The target is an EthD domain-containing protein from Actinomycetes: MPKLIGLFHRKDGLSAAEFRDYYENHHAPFAMSHFAHLFASYTRNYVDAPYADDGAPSHHDGVDVVTEIVFHDESAMHEMFAMAEQDPSLRGAIAADEAAFMNREANRILLVTDHESSAGPGPAEY

The starting binder is a nanobody: QVQLVESGGGLVQPGGSLRLSCAASRSINDFTTAGWYRQAPGKERESVASHLPFNYIKYADSVKGRFTISRDNAKNTVYLQMNSLKPEDTAVYYCTTNGFSDPDDSWGQGTQVTVSS

The predicted pose of the binder on its target:
């Protein structure tokens, strides 16, 4: 199942709470209204405690949210891009909504291959 | 906006080949959709080939098996290899690009392809 990772930064002047509220209450519902049928999962991971390479807490040095999109299959991922390719009005709506709360020039999108280890048995069963 | 310059058009006999190039003024990346359109005199512009993100490629039925779109992101260049050319392929060919959340398409000025004896 193909997986995209979005690394997004909040728009200058927004608090972390304002950024999260917009993403959860406006942008995520907007994306779901167009693409929900293509997604196997859609997750926003808000960064609570970013640390620099020296282990010190870091503010604004990194990403404000790590968004994960898992598609049902490669065809579902292709369909999302084809829908946008065919529809400048949709692309404009996405751009306008992103501009309301993101620093769009800082956005990074990654296609990833995930590898998973088996989970351990957990804490003592007894 | 990206500025696009097409080249490689010309006069060729039926059955011949041409390779079109499209140079972009700024970087293109894996999330950029690149495409070739053509317009013959008195006809509407039509899509010929599209290279969507992650090697998703579409062709018009009339060119499948004869034309190949490709791109070299390191050179900011999109290509259209045209083989087994027919008189019906005579048109001005345009390169286009857009991003997933880019409300505007970028277009080149076009390059003339003429297929005749």

The site spans the target's helical residues from His78 to Arg104 and its strand residues Leu4 and Ile109 to Leu111. The nanobody's CDR1 and CDR2 loops gather around target Phe81 and Glu85, while CDR3 reaches from Phe81 to Arg91, Ile94 and Arg104. Numbering runs sequentially along each chain and follows no antibody scheme. Every structure and outcome here is computed, not measured. Each trial modifies the incumbent, the best design so far, and is judged against it.

Problem. What happens with Phe31→Leu in the binder's CDR1?

Solution. Predicted binding is essentially unchanged, so the starting design stays. Phe31 lies against target Phe81 and Ile109, whereas leucine reaches only Ile109. Binder Ser50 also gains a hydrogen bond to target Glu85. The ring at 31 appears dispensable.

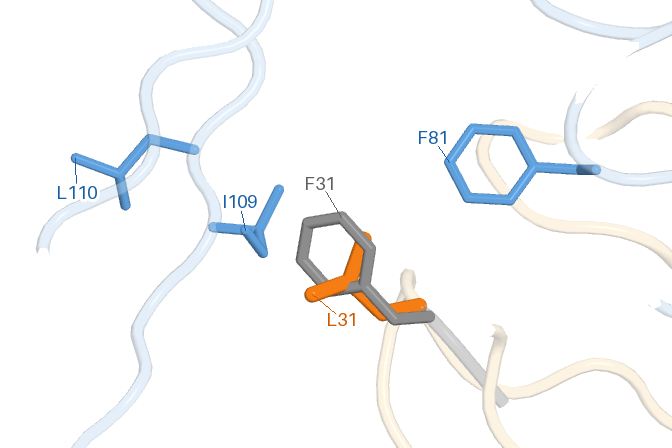
Phe31→Leu beside target Phe81 and Ile109, with the old side chain gray, the new one orange and target residues blue. These views use one predicted model apiece and draw its polar contacts as dashes; a bond that most other predictions lack is treated as absent in the text.

Problem. How does Phe100→Val in CDR3 fare?

Solution. It is expected to hurt. Phenylalanine nestles among target Phe35, Met80, Phe81, Ala84 and Ile94, but valine keeps only Phe81 and Ala84. New hydrogen bonds from binder Tyr37 and Ser50 to target Glu85 do not compensate. Valine is probably too small for this hydrophobic pocket.

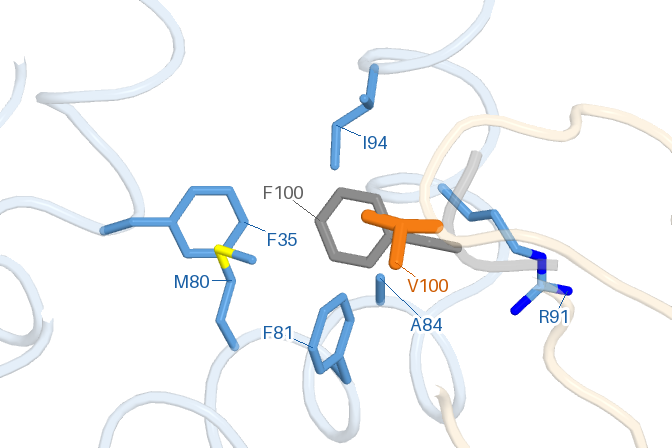
Phe100→Val among target Phe35, Met80, Phe81, Ala84 and Ile94.

Problem. What follows from Phe54→Tyr/Asn98→His/Phe100→Trp, spanning CDR2 and CDR3?

Solution. This is expected to be a stronger binder, and it becomes the incumbent. Tyr54 keeps the old contacts with target Leu4, Met77, Phe81 and Leu111. His98 still meets target Arg91, now with a hydrogen bond, and also touches Glu85. Trp100 occupies the pocket, though without reaching target Phe35. Binder Ser50 gains its bond to target Glu85, while binder Ser101 loses one to target Glu98. Better pocket filling and the histidine's bond are both plausible causes, but this trial cannot separate them.

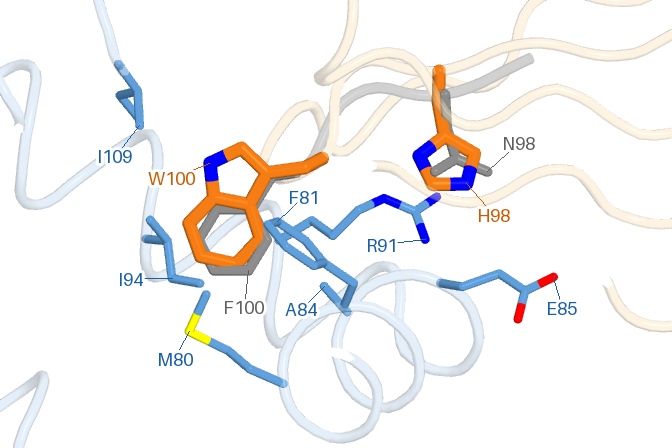
Phe100→Trp and Asn98→His with target Met80, Phe81, Glu85, Arg91 and Ile94.

Problem. What does Phe31→Leu/Tyr54→Phe/Asp102→Ser do across the three loops?

Solution. Predicted binding is improved, and all three replacements are carried forward. Leu31 keeps target Ile109 but leaves Phe81, and Phe54 keeps Leu4, Phe81 and Leu111 but leaves Met77. Ser102 preserves the hydrogen bond to target Arg91, which involves the backbone and apparently needs no acidic side chain. No contact is added, so the contacts do not explain the gain.

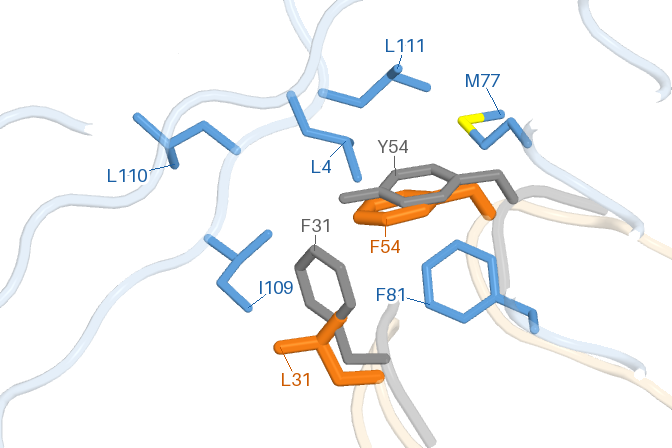
Tyr54→Phe and Phe31→Leu near target Leu4, Met77, Phe81, Ile109 and Leu111.

Problem. Where does Pro53→Val/Phe54→Asn/Ser101→Leu lead?

Solution. It leads to a large predicted loss, and the binder cannot be placed reliably. In the incumbent, Pro53 and Phe54 cover target Phe81, and Ser101 touches target Ile94 and hydrogen-bonds to Arg104. Polar asparagine may suit a hydrophobic patch poorly, and leucine has no hydroxyl to offer, but no single replacement can be blamed.

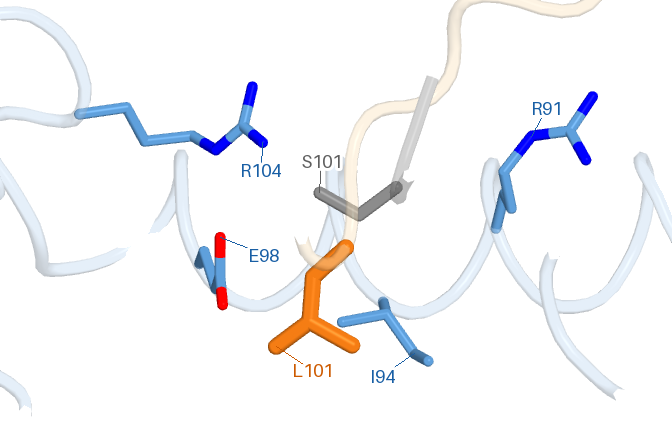
Ser101→Leu near target Arg91, Ile94, Glu98 and Arg104.

Problem. What is the effect of Tyr56→His/Pro103→Ala/Asp105→Ser?

Solution. This design is much less likely to bind, by the model. His56 still meets target His78, as tyrosine does. Ala103 only grazes target Gly92, on which proline rests, and Ser105 gives up the salt bridge to target Arg91. Losing that charge pair and the proline's rigidity could loosen CDR3.

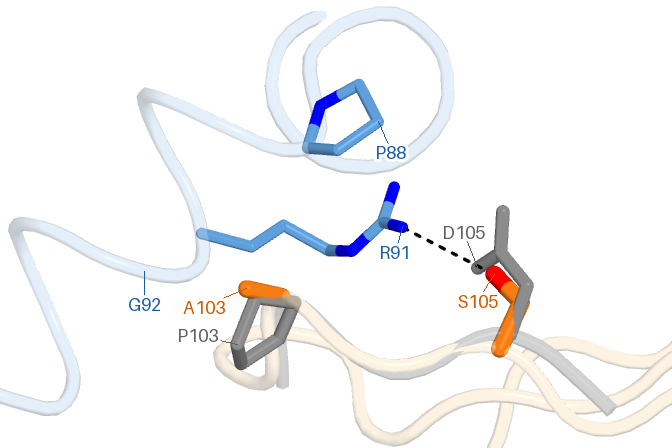
Pro103→Ala and Asp105→Ser beside target Pro88, Arg91 and Gly92.

Problem. How does Leu31→Gly/His98→Ser/Trp100→Phe compare?

Solution. It is expected to be a far weaker binder. Gly31 loses target Ile109, and Ser98 loses the histidine's contact with target Glu85 and hydrogen bond to Arg91. Phe100 keeps the pocket contacts and adds target Phe35. All three side chains shrink, so less buried surface is a reasonable, shared explanation.

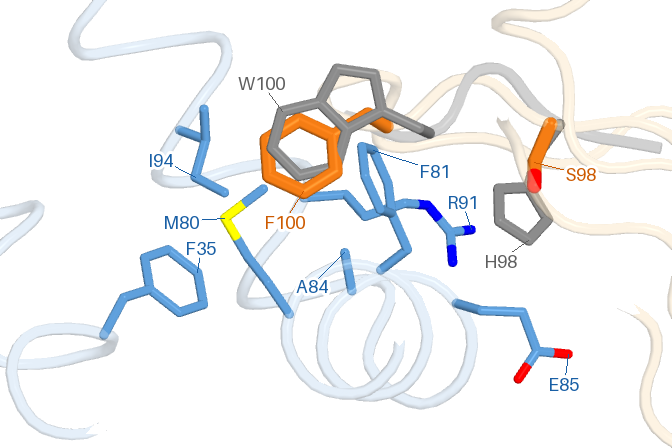
Trp100→Phe and His98→Ser with target Phe35, Phe81, Glu85 and Arg91.

Problem. What comes of Ser50→Trp in CDR2?

Solution. Predicted binding is sharply reduced. Like serine, tryptophan hydrogen-bonds to target Glu85, and it also presses against that residue. The contacts alone do not account for the loss. The bulky ring may crowd its neighbours or shield the charged glutamate from water.

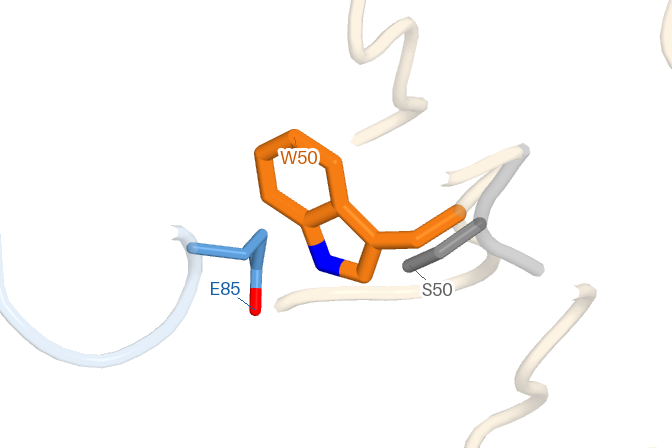
Ser50→Trp next to target Glu85.

Problem. What if CDR2 receives Leu52→Val/Pro53→Tyr/Phe54→Leu?

Solution. The predicted loss is large, and no dependable binding arrangement emerges. All three incumbent residues touch target Phe81, with Leu52 also reaching Ala82 and Glu85, and Phe54 reaching Leu4 and Leu111. Changing them together probably reshapes the loop that fits this surface.

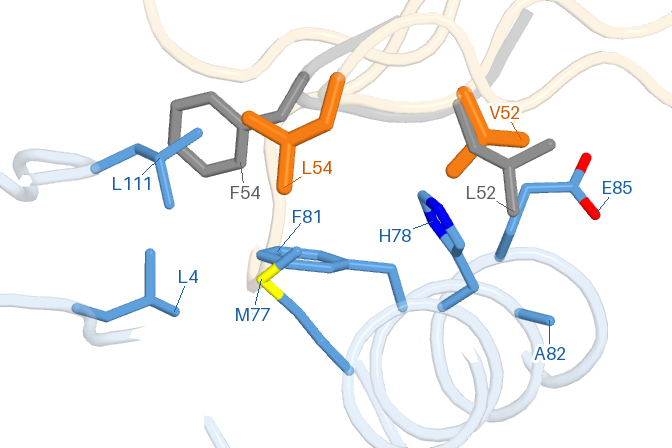
Phe54→Leu and Leu52→Val around target Leu4, Phe81, Ala82, Glu85 and Leu111.

Problem. What does Trp100→Phe do on its own?

Solution. It is expected to hurt, so tryptophan stays. Phenylalanine keeps target Met80, Phe81, Ala84 and Ile94 and adds Phe35, while binder Ser101 regains target Ala95 and Glu98. Touching more residues need not mean fitting better. Predictions favor tryptophan over phenylalanine, and phenylalanine over valine, which suggests that this pocket rewards a broad hydrophobic side chain.

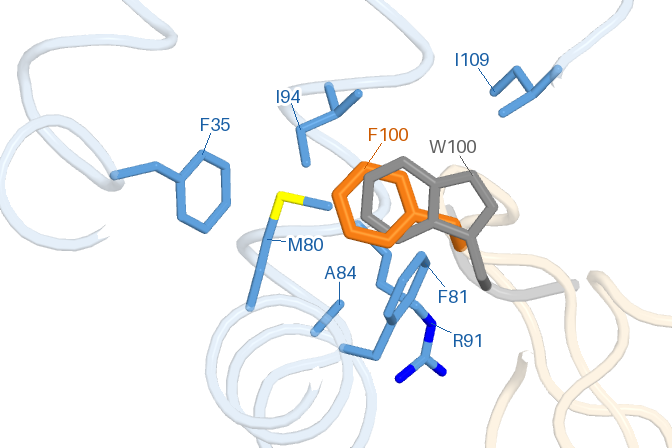
Trp100→Phe among target Phe35, Met80, Phe81, Ala84 and Ile94.

Problem. How does the design respond to Tyr56→Ile/Ser101→Pro/Pro103→Lys?

Solution. It is far less likely to bind, by the model. The binder shifts on the target. Ile56 keeps target His78 and adds Phe81, but Pro101 loses Ile94 and Arg104, and Lys103 leaves Gly92. His98 loses its bond to target Arg91, and Trp100 slips off Met80 and Phe81. A new salt bridge between binder Arg26 and target Glu105 does not make up for this. Moving a proline within CDR3 may distort the loop.

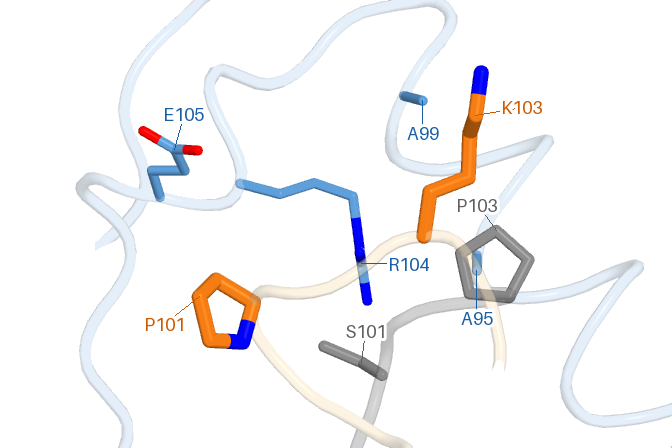
Ser101→Pro and Pro103→Lys near target Ala95, Ala99, Arg104 and Glu105, with the old binder laid onto the new pose.

Problem. What results from Ser50→Glu/Phe54→Ile/Pro103→Arg?

Solution. Predicted binding is greatly reduced, and the binder's position is uncertain. Judging from the incumbent, Glu50 would face target Glu85 and Arg103 would lie near target Arg91, pairing like charges at both places. Ile54 also removes the ring from the strand patch. Any of these could contribute.

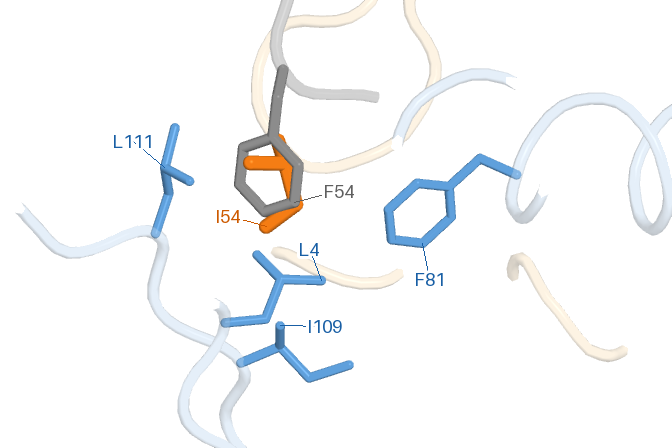
Phe54→Ile near target Leu4, Phe81, Ile109 and Leu111.

Problem. What happens with Gly99→Tyr in CDR3?

Solution. It brings a predicted gain and joins the incumbent. Glycine only brushes target Arg91, and tyrosine lightly touches Arg91, Arg104 and Ile109. Binder Pro103 gains contact with Arg91, while Ser101 keeps a backbone bond to Arg104 but loses its other hydrogen bond there. Such light contacts explain little, though replacing flexible glycine may steady the loop beside Trp100.

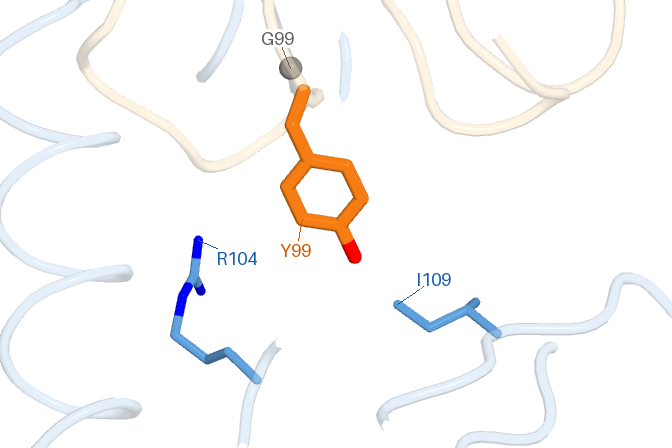
Gly99→Tyr near target Arg104 and Ile109.

Problem. How does Ser50→Gly/Leu52→Val/His98→Phe fare?

Solution. This is expected to be a weaker binder. Gly50 loses the hydrogen bond to target Glu85, although binder Tyr37 forms one. Val52 keeps target Phe81 and Glu85 but misses Ala82. Phe98 lies against target Glu85 and Arg91 without the histidine's hydrogen bond. These charged residues may prefer polar partners, but the shorter side chain at 52 could matter too.

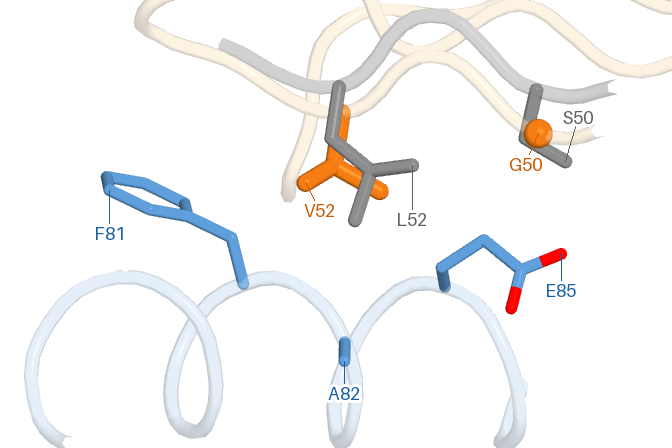
Leu52→Val and Ser50→Gly beside target Phe81, Ala82 and Glu85.

Problem. What is the effect of Ile28→Leu/Ile57→Pro/Trp100→Phe?

Solution. The combination is expected to hurt. Binder positions 28 and 57 make no lasting target contact before or after. Phe100 now meets target Phe81 and Ile109, leaving Met80, Ala84 and Ile94. The loss agrees with the earlier preference for tryptophan, although Pro57 might also strain the backbone.

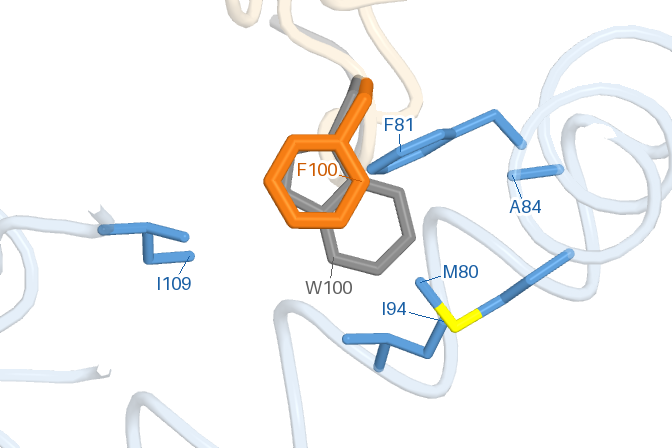
Trp100→Phe with target Met80, Phe81, Ala84, Ile94 and Ile109.

Problem. What does Phe54→Leu do by itself?

Solution. Predicted binding is reduced. Leucine keeps target Phe81 and Leu111 but trades Leu4 for Met77. Both phenylalanine and tyrosine reach Leu4 from this position, so the patch seems to want the length and flat face of an aromatic ring as well as hydrophobicity.

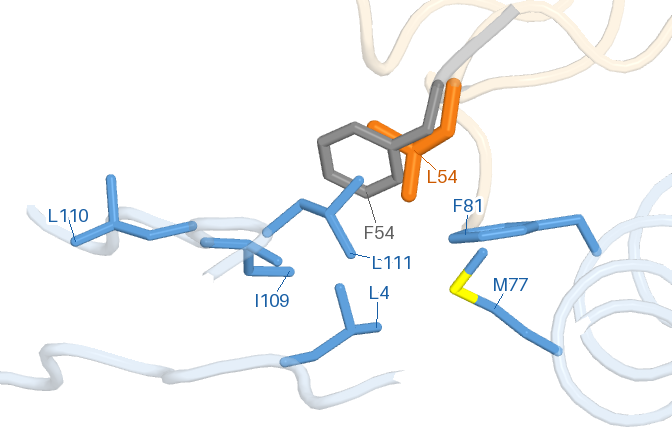
Phe54→Leu among target Leu4, Met77, Phe81 and Leu111.

Problem. What follows from Ser102→Tyr in CDR3?

Solution. The result is a predicted loss. Tyrosine keeps the backbone hydrogen bond to target Arg91 and leans on target Arg104. Binder Pro103 gains a backbone bond to Arg91, but Ser101 loses its own to Arg104. The ring may displace that arginine from a more useful interaction.

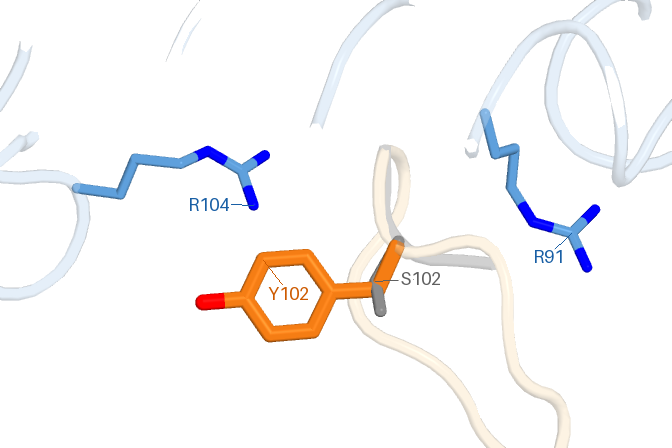
Ser102→Tyr with target Arg91 and Arg104.

Problem. How does His98→Phe/Tyr99→Ser/Trp100→Phe compare?

Solution. It is expected to be a much weaker binder. Phe98 touches target Glu85 but cannot hydrogen-bond to Arg91. Ser99 gives up the light contacts with target Arg104 and Ile109, and Phe100 again adds Phe35. Binder Pro103 also lifts away from target Arg91 and Gly92. Several setbacks probably add up, since phenylalanine at 100 is disfavored even alone.

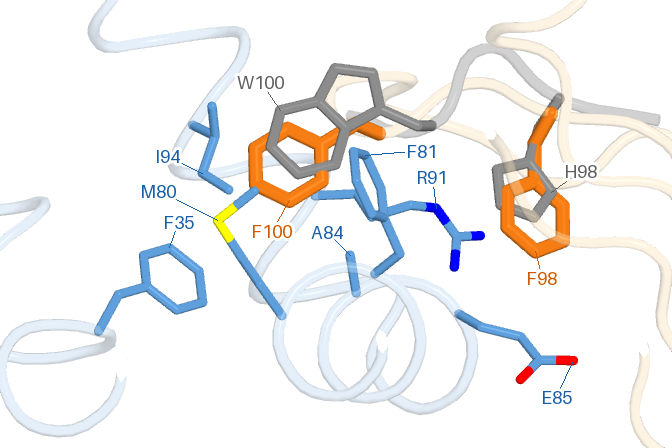
Trp100→Phe and His98→Phe with target Phe35, Phe81, Glu85 and Arg91.

The best design overall carries Phe31→Leu/Asn98→His/Gly99→Tyr/Phe100→Trp/Asp102→Ser. It has a confidently modelled interface and is expected to be a far stronger binder than the starting nanobody: QVQLVESGGGLVQPGGSLRLSCAASRSINDLTTAGWYRQAPGKERESVASHLPFNYIKYADSVKGRFTISRDNAKNTVYLQMNSLKPEDTAVYYCTTHYWSSPDDSWGQGTQVTVSS

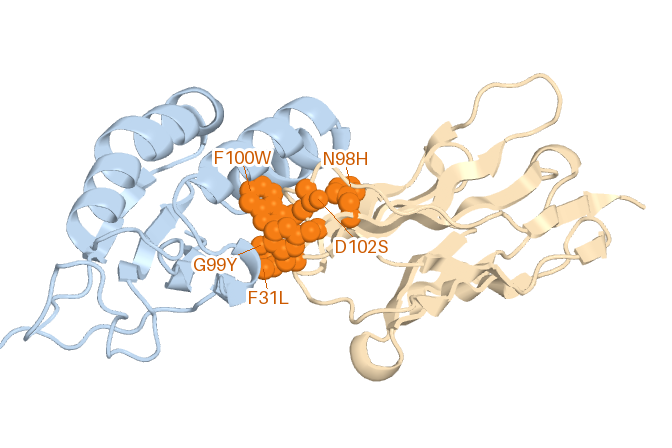
The whole final complex, with the target pale blue, the binder pale orange and side chains that differ from the start as orange spheres.

The predictions favor a binder that surrounds target Phe81 with hydrophobic side chains. The clearest preferences are tryptophan at binder position 100, in the pocket with target Met80, Ala84 and Ile94, and an aromatic ring at 54, against target Leu4 and Leu111. Leu52 and Pro53 complete this surface, and leucine suffices at 31.

At the charged edge, the favored design meets target Glu85 with Ser50 and Lys58, and target Arg91 with His98, Asp105 and the backbone at 102. It keeps Ser101 beside target Arg104 and Pro103 on target Gly92. Support for these choices is less direct, because most are changed only in combinations and Lys58 is never varied. Tyrosine is preferred to glycine at 99, despite touching the target only lightly.

The predictions argue against smaller side chains at 54 and 100 and against bulky rings at 50 and 102. Less certainly, they discourage replacing the loop prolines or placing like charges near target Glu85 and Arg91.